The target is profilin from Dictyosteliales.

Target sequence: MIERKDKFYKEFLENNLFYATIILNLNGASIAYNKSPQMGEADQIIKGFKNIKKWNTIQLMGEQYNIYIRENNRVYGQNEKHGCIVVKTKKAYIIGVYIKKLELLPRVSYMEKFCKTYEEEDIIKADEKEKFVF

Starting antibody Fv, with VH and VL each numbered sequentially: VH: QVQLVQSGAEVKKPGASVKVSCKASGYTSPLAVIHWVRQAPGQGLEWMGETFLYADVRTYNEKFKGKATMTRDTSTSTAYMELSSLRSEDTAVYYCTIPDLKRGGLRYWGQGTLVTVSS VL: DIVMTQTPLSLSVTPGQPASISCRSSQSLLVSDGDSYLEWYLQKPGQSPKLLIYKASNRASGVPDRFSGSGSGTDFTLKISRVEAEDVGVYYCFQVLQSPLTFGQGTKLEIK

Folding the sequences together gives this model.
């Protein structure tokens, strides 16, 4: 259980497709990350998906991104240095940030496969059941 | 039945400009990215840049910055490439192409547009 | 920029015989998802390029199984098990890992 869960997150956190990877539960708490989100960024993401059509910028790790595609619970943004992909799944927000010179479509392909696997696994349910063992 | 249909061949004098169009049909993804590839006579393929069809985002091969300007019209699903200050070295076939988002690779190609620059 | 180098640049093959084309990239195209972001294209005389192989080894839809791609990282090979007359044209490798995207120089295949 713990070893399988750790391995699954490790593969996402240690890939070379992304400079930064973050998983937030739907309440905005960090589940896993290789670079820490800043205070308020999770709330911004939650609020952004509630009104996605009017969501024009996203802050990740203190950097602003201009959102250029937003639909199907997916947000794609960029700035001068980086691109980002933010996916709202049924269980979590899955965030990837990559170096801008790198092509988007390989990152999209990876993210869609990861998100599909994430929704089909019991990783989040097991974590929620293991809370507060006092 | 994805199709890319390009505008017809052009003959231009040095110093003029040309605008090549590429109309996409049957392609419904918001992630549609049109790539432009050129081929000078007897030469290989050269990637010029890419533009999103439904977003105002593009990337140029640095070699073509200042020569090429990529634009689009979302209402007609049409990408454009304008070449300015034409020289004889700009004589080439210009292709548009669009990737298969699910599998990968530049699956769909326009028929090519020959641009001839002659005095 | 990632430089793509093809060898040979020209190939003359008797129909029914095999053919092999190499492509080397100046940087690794291998990503931690296990895929190498290398594609192969055929441009037949007078036609637009046509996708043959994506992610180094996957045949595109409609491509005959006599075409196969192999390799990983920096060294890639396209093989045609039995060359047919319709295979005449120029073969290009292409990297899609990072901008600017780059083609190899091309390998012209002719029938003896």
């Amino acid at each position: 259980m713990i070893e399988r869960k750790d391995k699954f997150y490790k593969e996402f956190l240690e890939n070379n497709l992304f400079y930064a990877t973050i998983i937030l539960n739907l309440n905005g708490a960090s589940i896993a990350y290789n670079k820490s989100p800043q205070m308020g960024e999770a709330d911004q993401i939650i609020k952004g998906f509630k009104n996605i059509k009017k969501w024009n910028t996203i802050q990740l790790m203190g950097e602003q991104y201009n959102i250029y595609i937003r639909e199907n619970n997916r947000v794609y943004g960029q700035n001068e240095k980086h691109g980002c992909i933010v996916v709202k799944t049924k269980k979590a927000y899955i965030i990837g940030v990559y170096i801008k010179k790198l092509e988007l479509l390989p990152r999209v392909s990876y993210m869609e496969k990861f998100c599909k696997t994430y929704e089909e696994e019991d990783i989040i349910k097991a974590d929620e059941k293991e809370k507060f063992v006092f | 039945q994805v199709q890319l249909v390009q505008s017809g061949a052009e003959v231009k004098k040095p110093g003029a400009s040309v605008k090549v169009s590429c109309k996409a049909s049957g392609y419904t993804s918001p992630l549609a990215v049109i790539h432009w590839v050129r081929q000078a006579p007897g030469q290989g393929l050269e990637w010029m840049g890419e533009t999103f069809l439904y977003a105002d985002v593009r990337t140029y091969n640095e070699k073509f910055k200042g020569k090429a300007t990529m634009t689009r019209d979302t209402s007609t699903s049409t990408a454009y490439m304008e070449l300015s200050s034409l020289r004889s070295e700009d004589t080439a076939v210009y292709y548009c192409t669009i990737p298969d988002l699910k599998r990968g690779g530049l699956r769909y190609w326009g028929q090519g547009t020959l641009v001839t620059v002659s005095s | 920029d990632i430089v793509m180098t093809q060898t040979p640049l020209s190939l003359s093959v008797t129909p029914g015989q095999p053919a092999s084309i190499s492509c080397r990239s100046s940087q690794s195209l291998l990503v931690s998802d296990g895929d190498s972001y290398l594609e192969w294209y055929l441009q037949k005389p007078g036609q637009s390029p046509k996708l043959l192989i994506y992610k180094a080894s996957n045949r595109a839809s409609g491509v005959p199984d006599r075409f196969s791609g192999s390799g990983s990282g920096t060294d890639f090979t396209l093989k045609i098990s039995r060359v047919e007359a319709e295979d005449v044209g120029v073969y290009y490798c292409f990297q899609v890992l990072q901008s600017p995207l780059t083609f190899g120089q091309g390998t012209k295949l002719e029938i003896k």

Nothing here was measured at the bench; both the structures and the effects on binding are computed predictions.

Round 1 is VH Leu31Gly + VL Ser32Phe. VH Leu31, in CDR-H1, rests against target Ile69, Tyr76 and Val108, while VL Ser32, in CDR-L1, touches target Asn15 and hydrogen bonds to Asn16. In this binder, the pair is predicted to reduce binding sharply. The variant has no reliable placement on the target. Losing a hydrophobic anchor or crowding a polar loop could each be responsible.

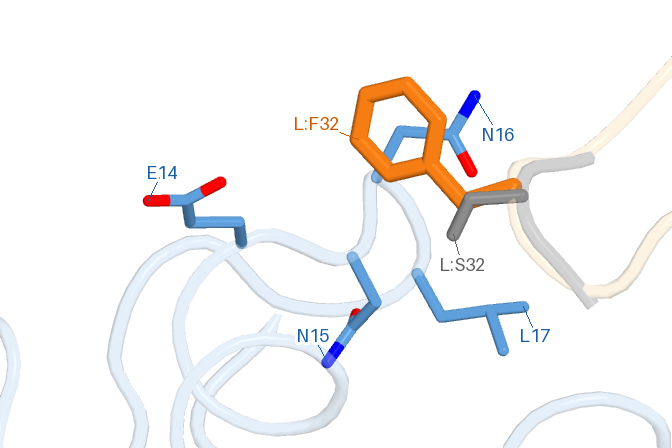
VL Ser32Phe laid onto the parent's pose near target Asn15 and Asn16, with the old side chain gray, the new one orange and target residues blue. Here and below, any dashes link polar atoms that lie close in one sampled model; a bond that most other predictions lack is treated as absent in the text.

Round 2 changes the same leucine alone, with VH Leu31Val. Relative to the parent, still the starting design, this greatly weakens the predicted association. Again the docking is uncertain. Valine is shorter and branches near the backbone, so it probably cannot reach into the target's hydrophobic patch.

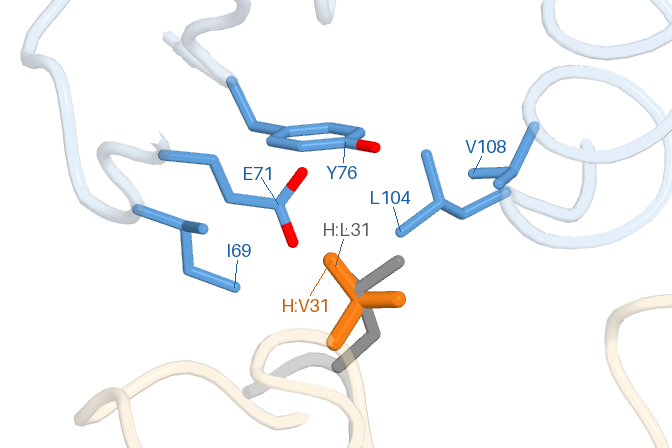
VH Leu31Val beside target Ile69, Tyr76 and Val108.

Round 3 is VH Phe52Leu, replacing a CDR-H2 ring that contacts target Tyr68, Ile69 and Leu104. The modelled complex holds together less tightly than the parent's. Leucine keeps only Tyr68, and VH Ala55 loses target Ile69. VH Val33 picks up target Leu105, apparently without making up the difference.

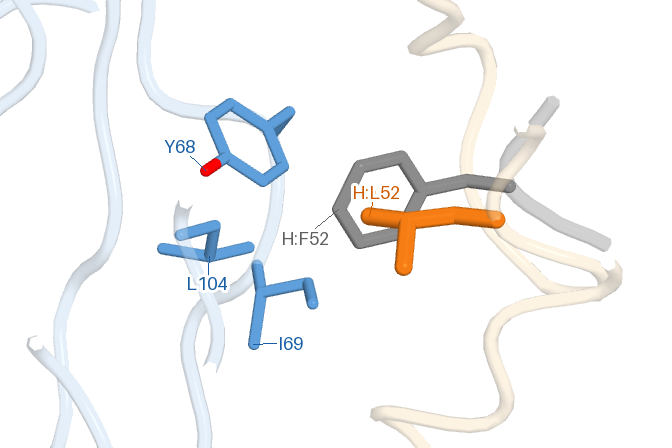
VH Phe52Leu with target Tyr68, Ile69 and Leu104.

Round 4 tries VH Phe52Ile at that same ring. The mutation comes out neutral for predicted binding, and the parent stays. Isoleucine also keeps only target Tyr68, with VH Val33 again reaching target Leu105, while VH Leu31 loses target Ile69. The ring is evidently replaceable, but the contacts don't explain why isoleucine fares better than leucine.

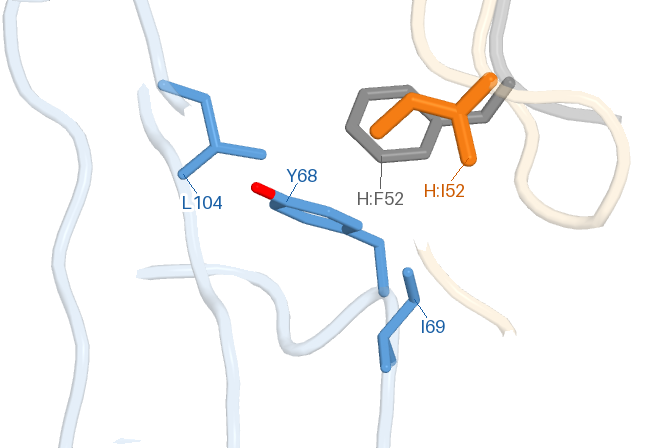
VH Phe52Ile with target Tyr68, Ile69 and Leu104.

Round 5 is VH Ala55Gly + VH Val57Thr, both in CDR-H2. The alanine lies against target Tyr68 and Ile69, and the valine against Tyr68 and Gln78. Together they cut predicted binding steeply. Glycine only grazes the alanine's partners, while threonine keeps the valine's and adds a hydrogen bond to Gln78. Lost nonpolar surface or a floppier loop may outweigh that bond, though neither mutation is isolated.

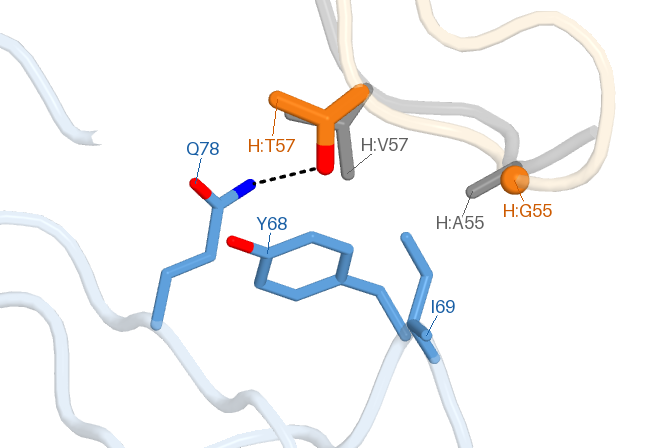
VH Ala55Gly + VH Val57Thr near target Tyr68, Ile69 and Gln78.

Round 6 is VH Phe52Arg, again at the ring facing target Tyr68, Ile69 and Leu104. The computed association is far weaker than the parent's. No trustworthy pose emerges, plausibly because burying a charge among these side chains is costly.

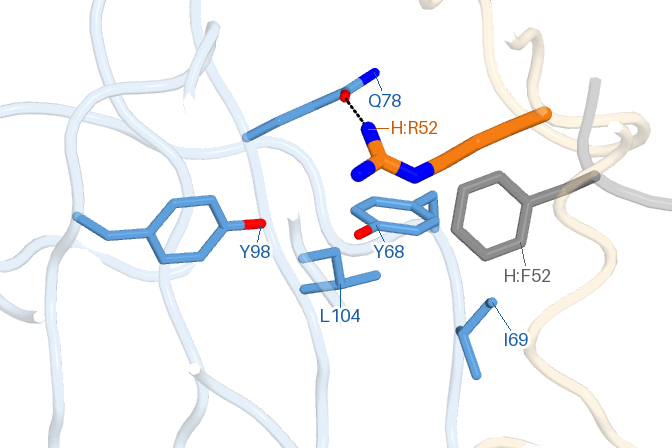
VH Phe52Arg among target Tyr68, Ile69, Gln78, Tyr98 and Leu104.

Round 7 is VL Leu97Glu, in CDR-L3, where the leucine's contact is a main-chain hydrogen bond with target Glu103. The variant is predicted to bind more tightly and becomes the parent. Glutamate keeps that bond and adds a salt bridge to target Arg107, and VL Gln98 gains a hydrogen bond to target Lys101. The likely benefit is that a side chain that contributed little now meets a complementary charge.

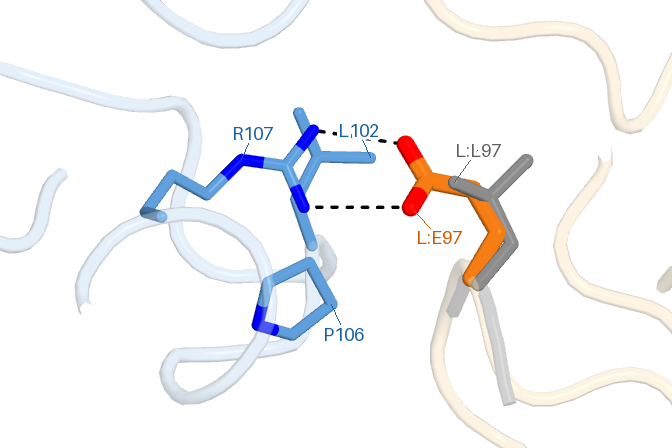
VL Leu97Glu near target Leu102, Pro106 and Arg107.

Round 8 is VL Ser99Tyr, at a CDR-L3 serine whose backbone pairs with that of target Lys101. This is a setback for modelled binding. Tyrosine keeps the backbone bond, spreads over target Lys101, Leu102 and Glu103, and hydrogen bonds to Glu103. However, VL Leu101 loses its contact with that glutamate, so the ring may be displacing a better-fitting neighbor.

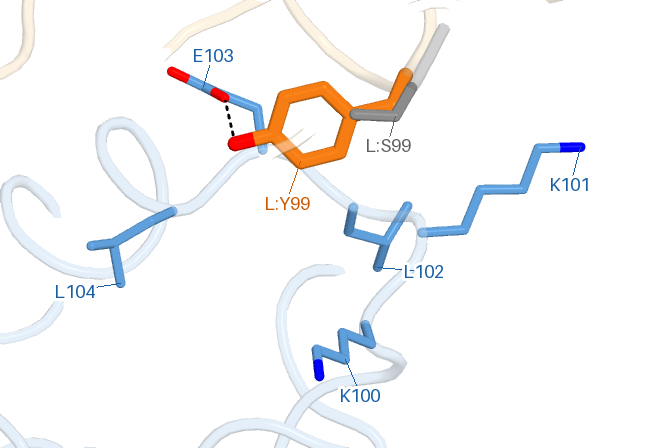
VL Ser99Tyr along the target loop from Lys100 to Leu104.

Round 9 is VH Leu31Phe + VH Leu101Ala. The first leucine sits on target Ile69, Tyr76 and Val108, and the second, in CDR-H3, on target Leu105. The combination leaves predicted binding about where it was and is not kept. Phenylalanine holds the old partners and extends to target Leu104 and Leu105, while alanine makes no lasting contact. A gain may be cancelling a loss, or both changes may be harmless.

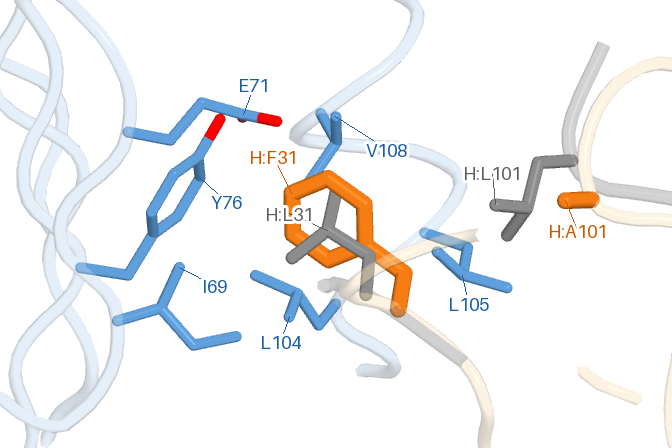
VH Leu31Phe + VH Leu101Ala around target Ile69, Tyr76, Leu104, Leu105 and Val108.

Round 10 is VH Pro99Arg, at a CDR-H3 proline touching target Leu105. Relative to the parent, it strengthens the predicted association and is carried forward. Arginine still touches Leu105, and the changes lie elsewhere: VH Leu101 gains target Leu104 and Val108, VH Lys102 forms a salt bridge with target Glu71, and VH Leu31 gives up Val108. That suggests the loop settles differently, with no charge pair from the arginine itself.

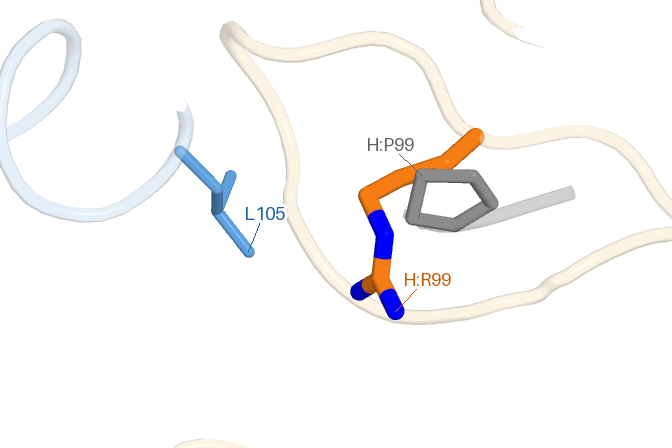
VH Pro99Arg beside target Leu105.

Round 11 is VL Leu30Val + VL Leu101Tyr. In the parent, VL Leu30 makes a backbone hydrogen bond to target Asn16, and VL Leu101 leans on target Glu103. The variant's complex is predicted to be much looser. Valine loses steady contact, while tyrosine stays on Glu103 and hydrogen bonds to it. Farther off, VH Lys102 loses its salt bridges to target Glu71 and Glu112, so either mutation may have shifted the whole Fv.

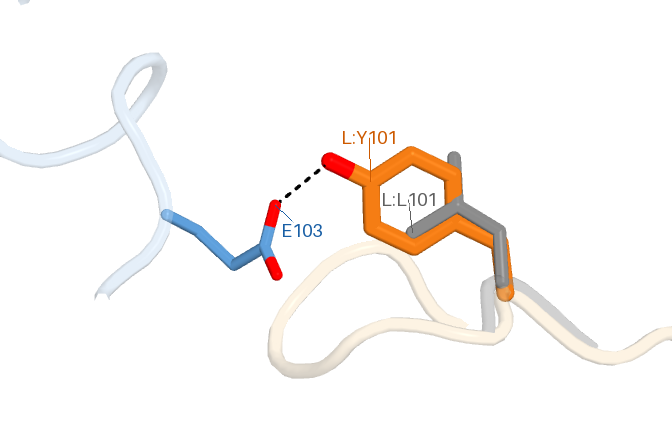
VL Leu101Tyr near target Glu103, with the parent laid onto the variant's pose.

Round 12 is VH Ala55Tyr + VL Tyr37Phe. The alanine now touches target Ile69, while the CDR-L1 tyrosine covers target Leu105 and Pro106 and hydrogen bonds to Ser109. For computed binding the pair is a neutral change, so the parent stands. The new tyrosine reaches target Tyr68 as well as Ile69, and phenylalanine keeps Leu105 and Pro106 without the hydrogen bond. VH Arg99 gains a salt bridge to target Glu103, but VH Leu31 and VH Val57 each shed a contact, so the trades may balance.

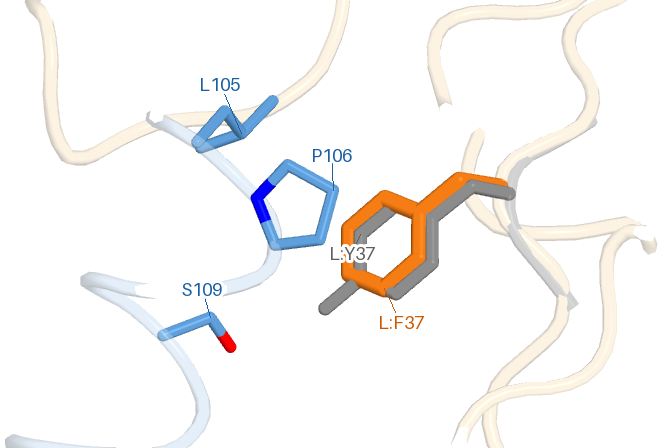
VL Tyr37Phe against target Leu105, Pro106 and Ser109.

Round 13 is VH Gly104Ile + VL Val96His. The CDR-H3 glycine just brushes target Leu105, and the CDR-L3 valine only skims target Glu103, Leu105 and Pro106. The pair is not expected to alter binding appreciably and is dropped. Isoleucine makes firmer contact with Leu105, while histidine stays marginal. VL Tyr37 and VL Lys55 lose hydrogen bonds to target Ser109, perhaps offsetting the extra packing.

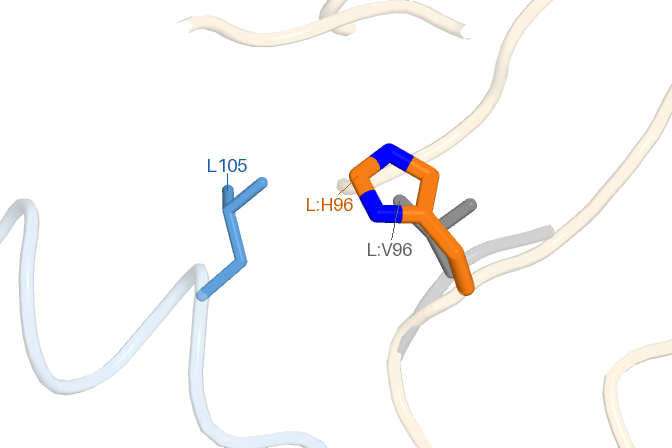
VL Val96His near target Leu105.

Round 14 is VH Lys102Arg + VL Tyr37Trp. The lysine forms salt bridges with target Glu71 and Glu112 but sits near the like-charged Arg74, and the tyrosine contacts target Leu105, Pro106 and Ser109. The predicted association strengthens, making this the new parent. Arginine lies against Glu112 with neither the salt bridges nor the close approach to Arg74. Tryptophan covers Leu105, Pro106 and Ser109, without the hydrogen bond. Broader coverage of the helix or less repulsion could explain the gain, but the credit can't be divided.

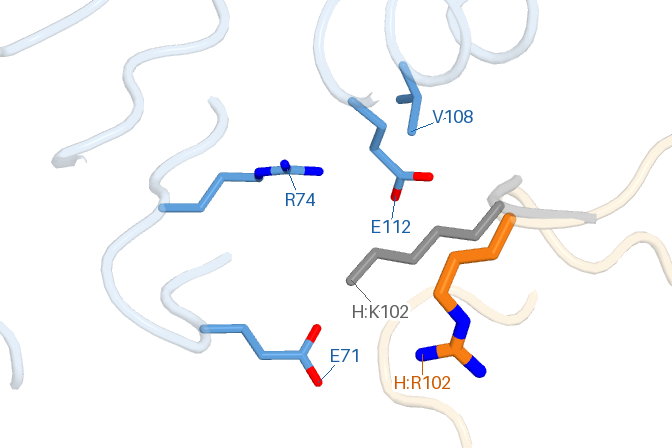
VH Lys102Arg near target Glu71, Arg74, Val108 and Glu112.

Round 15 is VL Gln98Ile, at a CDR-L3 glutamine resting on target Lys101 and Leu102. The variant is modelled to bind about as tightly as the parent and is not adopted. Isoleucine keeps the same partners, suggesting that the amide is dispensable.

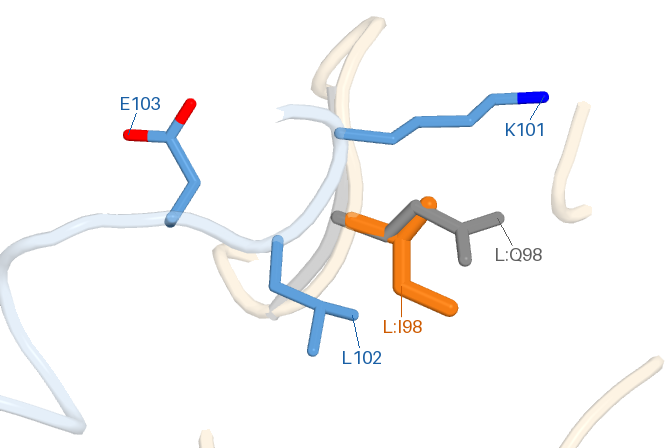
VL Gln98Ile beside target Lys101, Leu102 and Glu103.

Round 16 is VH Arg99Pro, restoring the original residue where arginine touches target Leu105. In this background the reversal is predicted to be neutral, and the arginine stays. Proline makes no consistent contact and VH Leu101 loses target Leu104 and Leu105, while VL Gln98 gains a hydrogen bond to target Lys101. The contacts don't account for the tie, but arginine's earlier advantage seems to depend on the surrounding sequence.

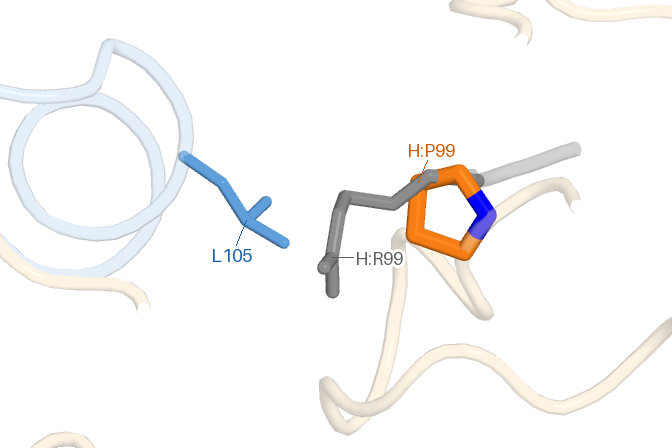
VH Arg99Pro beside target Leu105.

The best design is therefore the round 14 variant, carrying VH Pro99Arg + VH Lys102Arg + VL Leu97Glu + VL Tyr37Trp. Its predicted binding is far better than the starting design's, and its interface is modelled with confidence.

Final sequence: VH: QVQLVQSGAEVKKPGASVKVSCKASGYTSPLAVIHWVRQAPGQGLEWMGETFLYADVRTYNEKFKGKATMTRDTSTSTAYMELSSLRSEDTAVYYCTIRDLRRGGLRYWGQGTLVTVSS VL: DIVMTQTPLSLSVTPGQPASISCRSSQSLLVSDGDSWLEWYLQKPGQSPKLLIYKASNRASGVPDRFSGSGSGTDFTLKISRVEAEDVGVYYCFQVEQSPLTFGQGTKLEIK

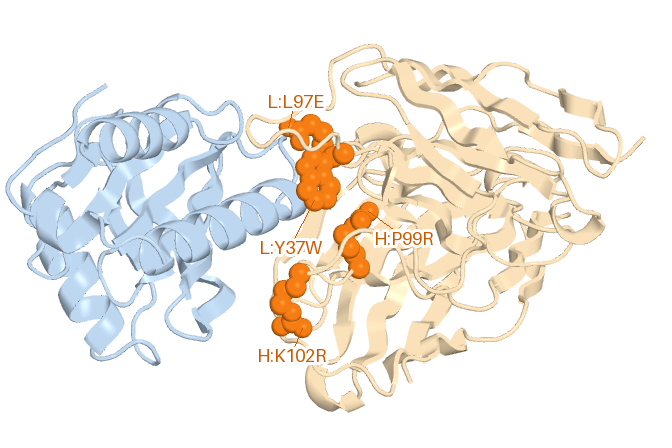
The whole final complex, with the target pale blue, the binder pale orange and side chains that differ from the start as orange spheres.

Overall, the predictions favor hydrophobic cover over target Tyr68, Ile69, Tyr76, Leu104 and Leu105. That means leucine or possibly phenylalanine at VH 31, phenylalanine or isoleucine at VH 52, and keeping VH Ala55 and VH Val57. They also favor an aromatic at VL 37 over target Leu105 and Pro106, best as tryptophan together with VH Arg102. Arginine at VH 99 helps in one background and is optional in another.

On the polar side, they favor glutamate at VL 97 facing target Arg107, and the backbone bonds from VL 97 and VL 99 to target Glu103 and Lys101. The best design also has VL Leu30 and VL Ser32 bonding to target Asn16, and VL Asp33 and VL Asp35 pairing with target Lys113.

The predictions argue against shrinking VH 31, arginine or leucine at VH 52, and tyrosine at VL 99. An added hydrogen bond is no guarantee either, since the variants that gain one through VH Thr57, VL Tyr99 or VL Tyr101 all have weaker predicted binding.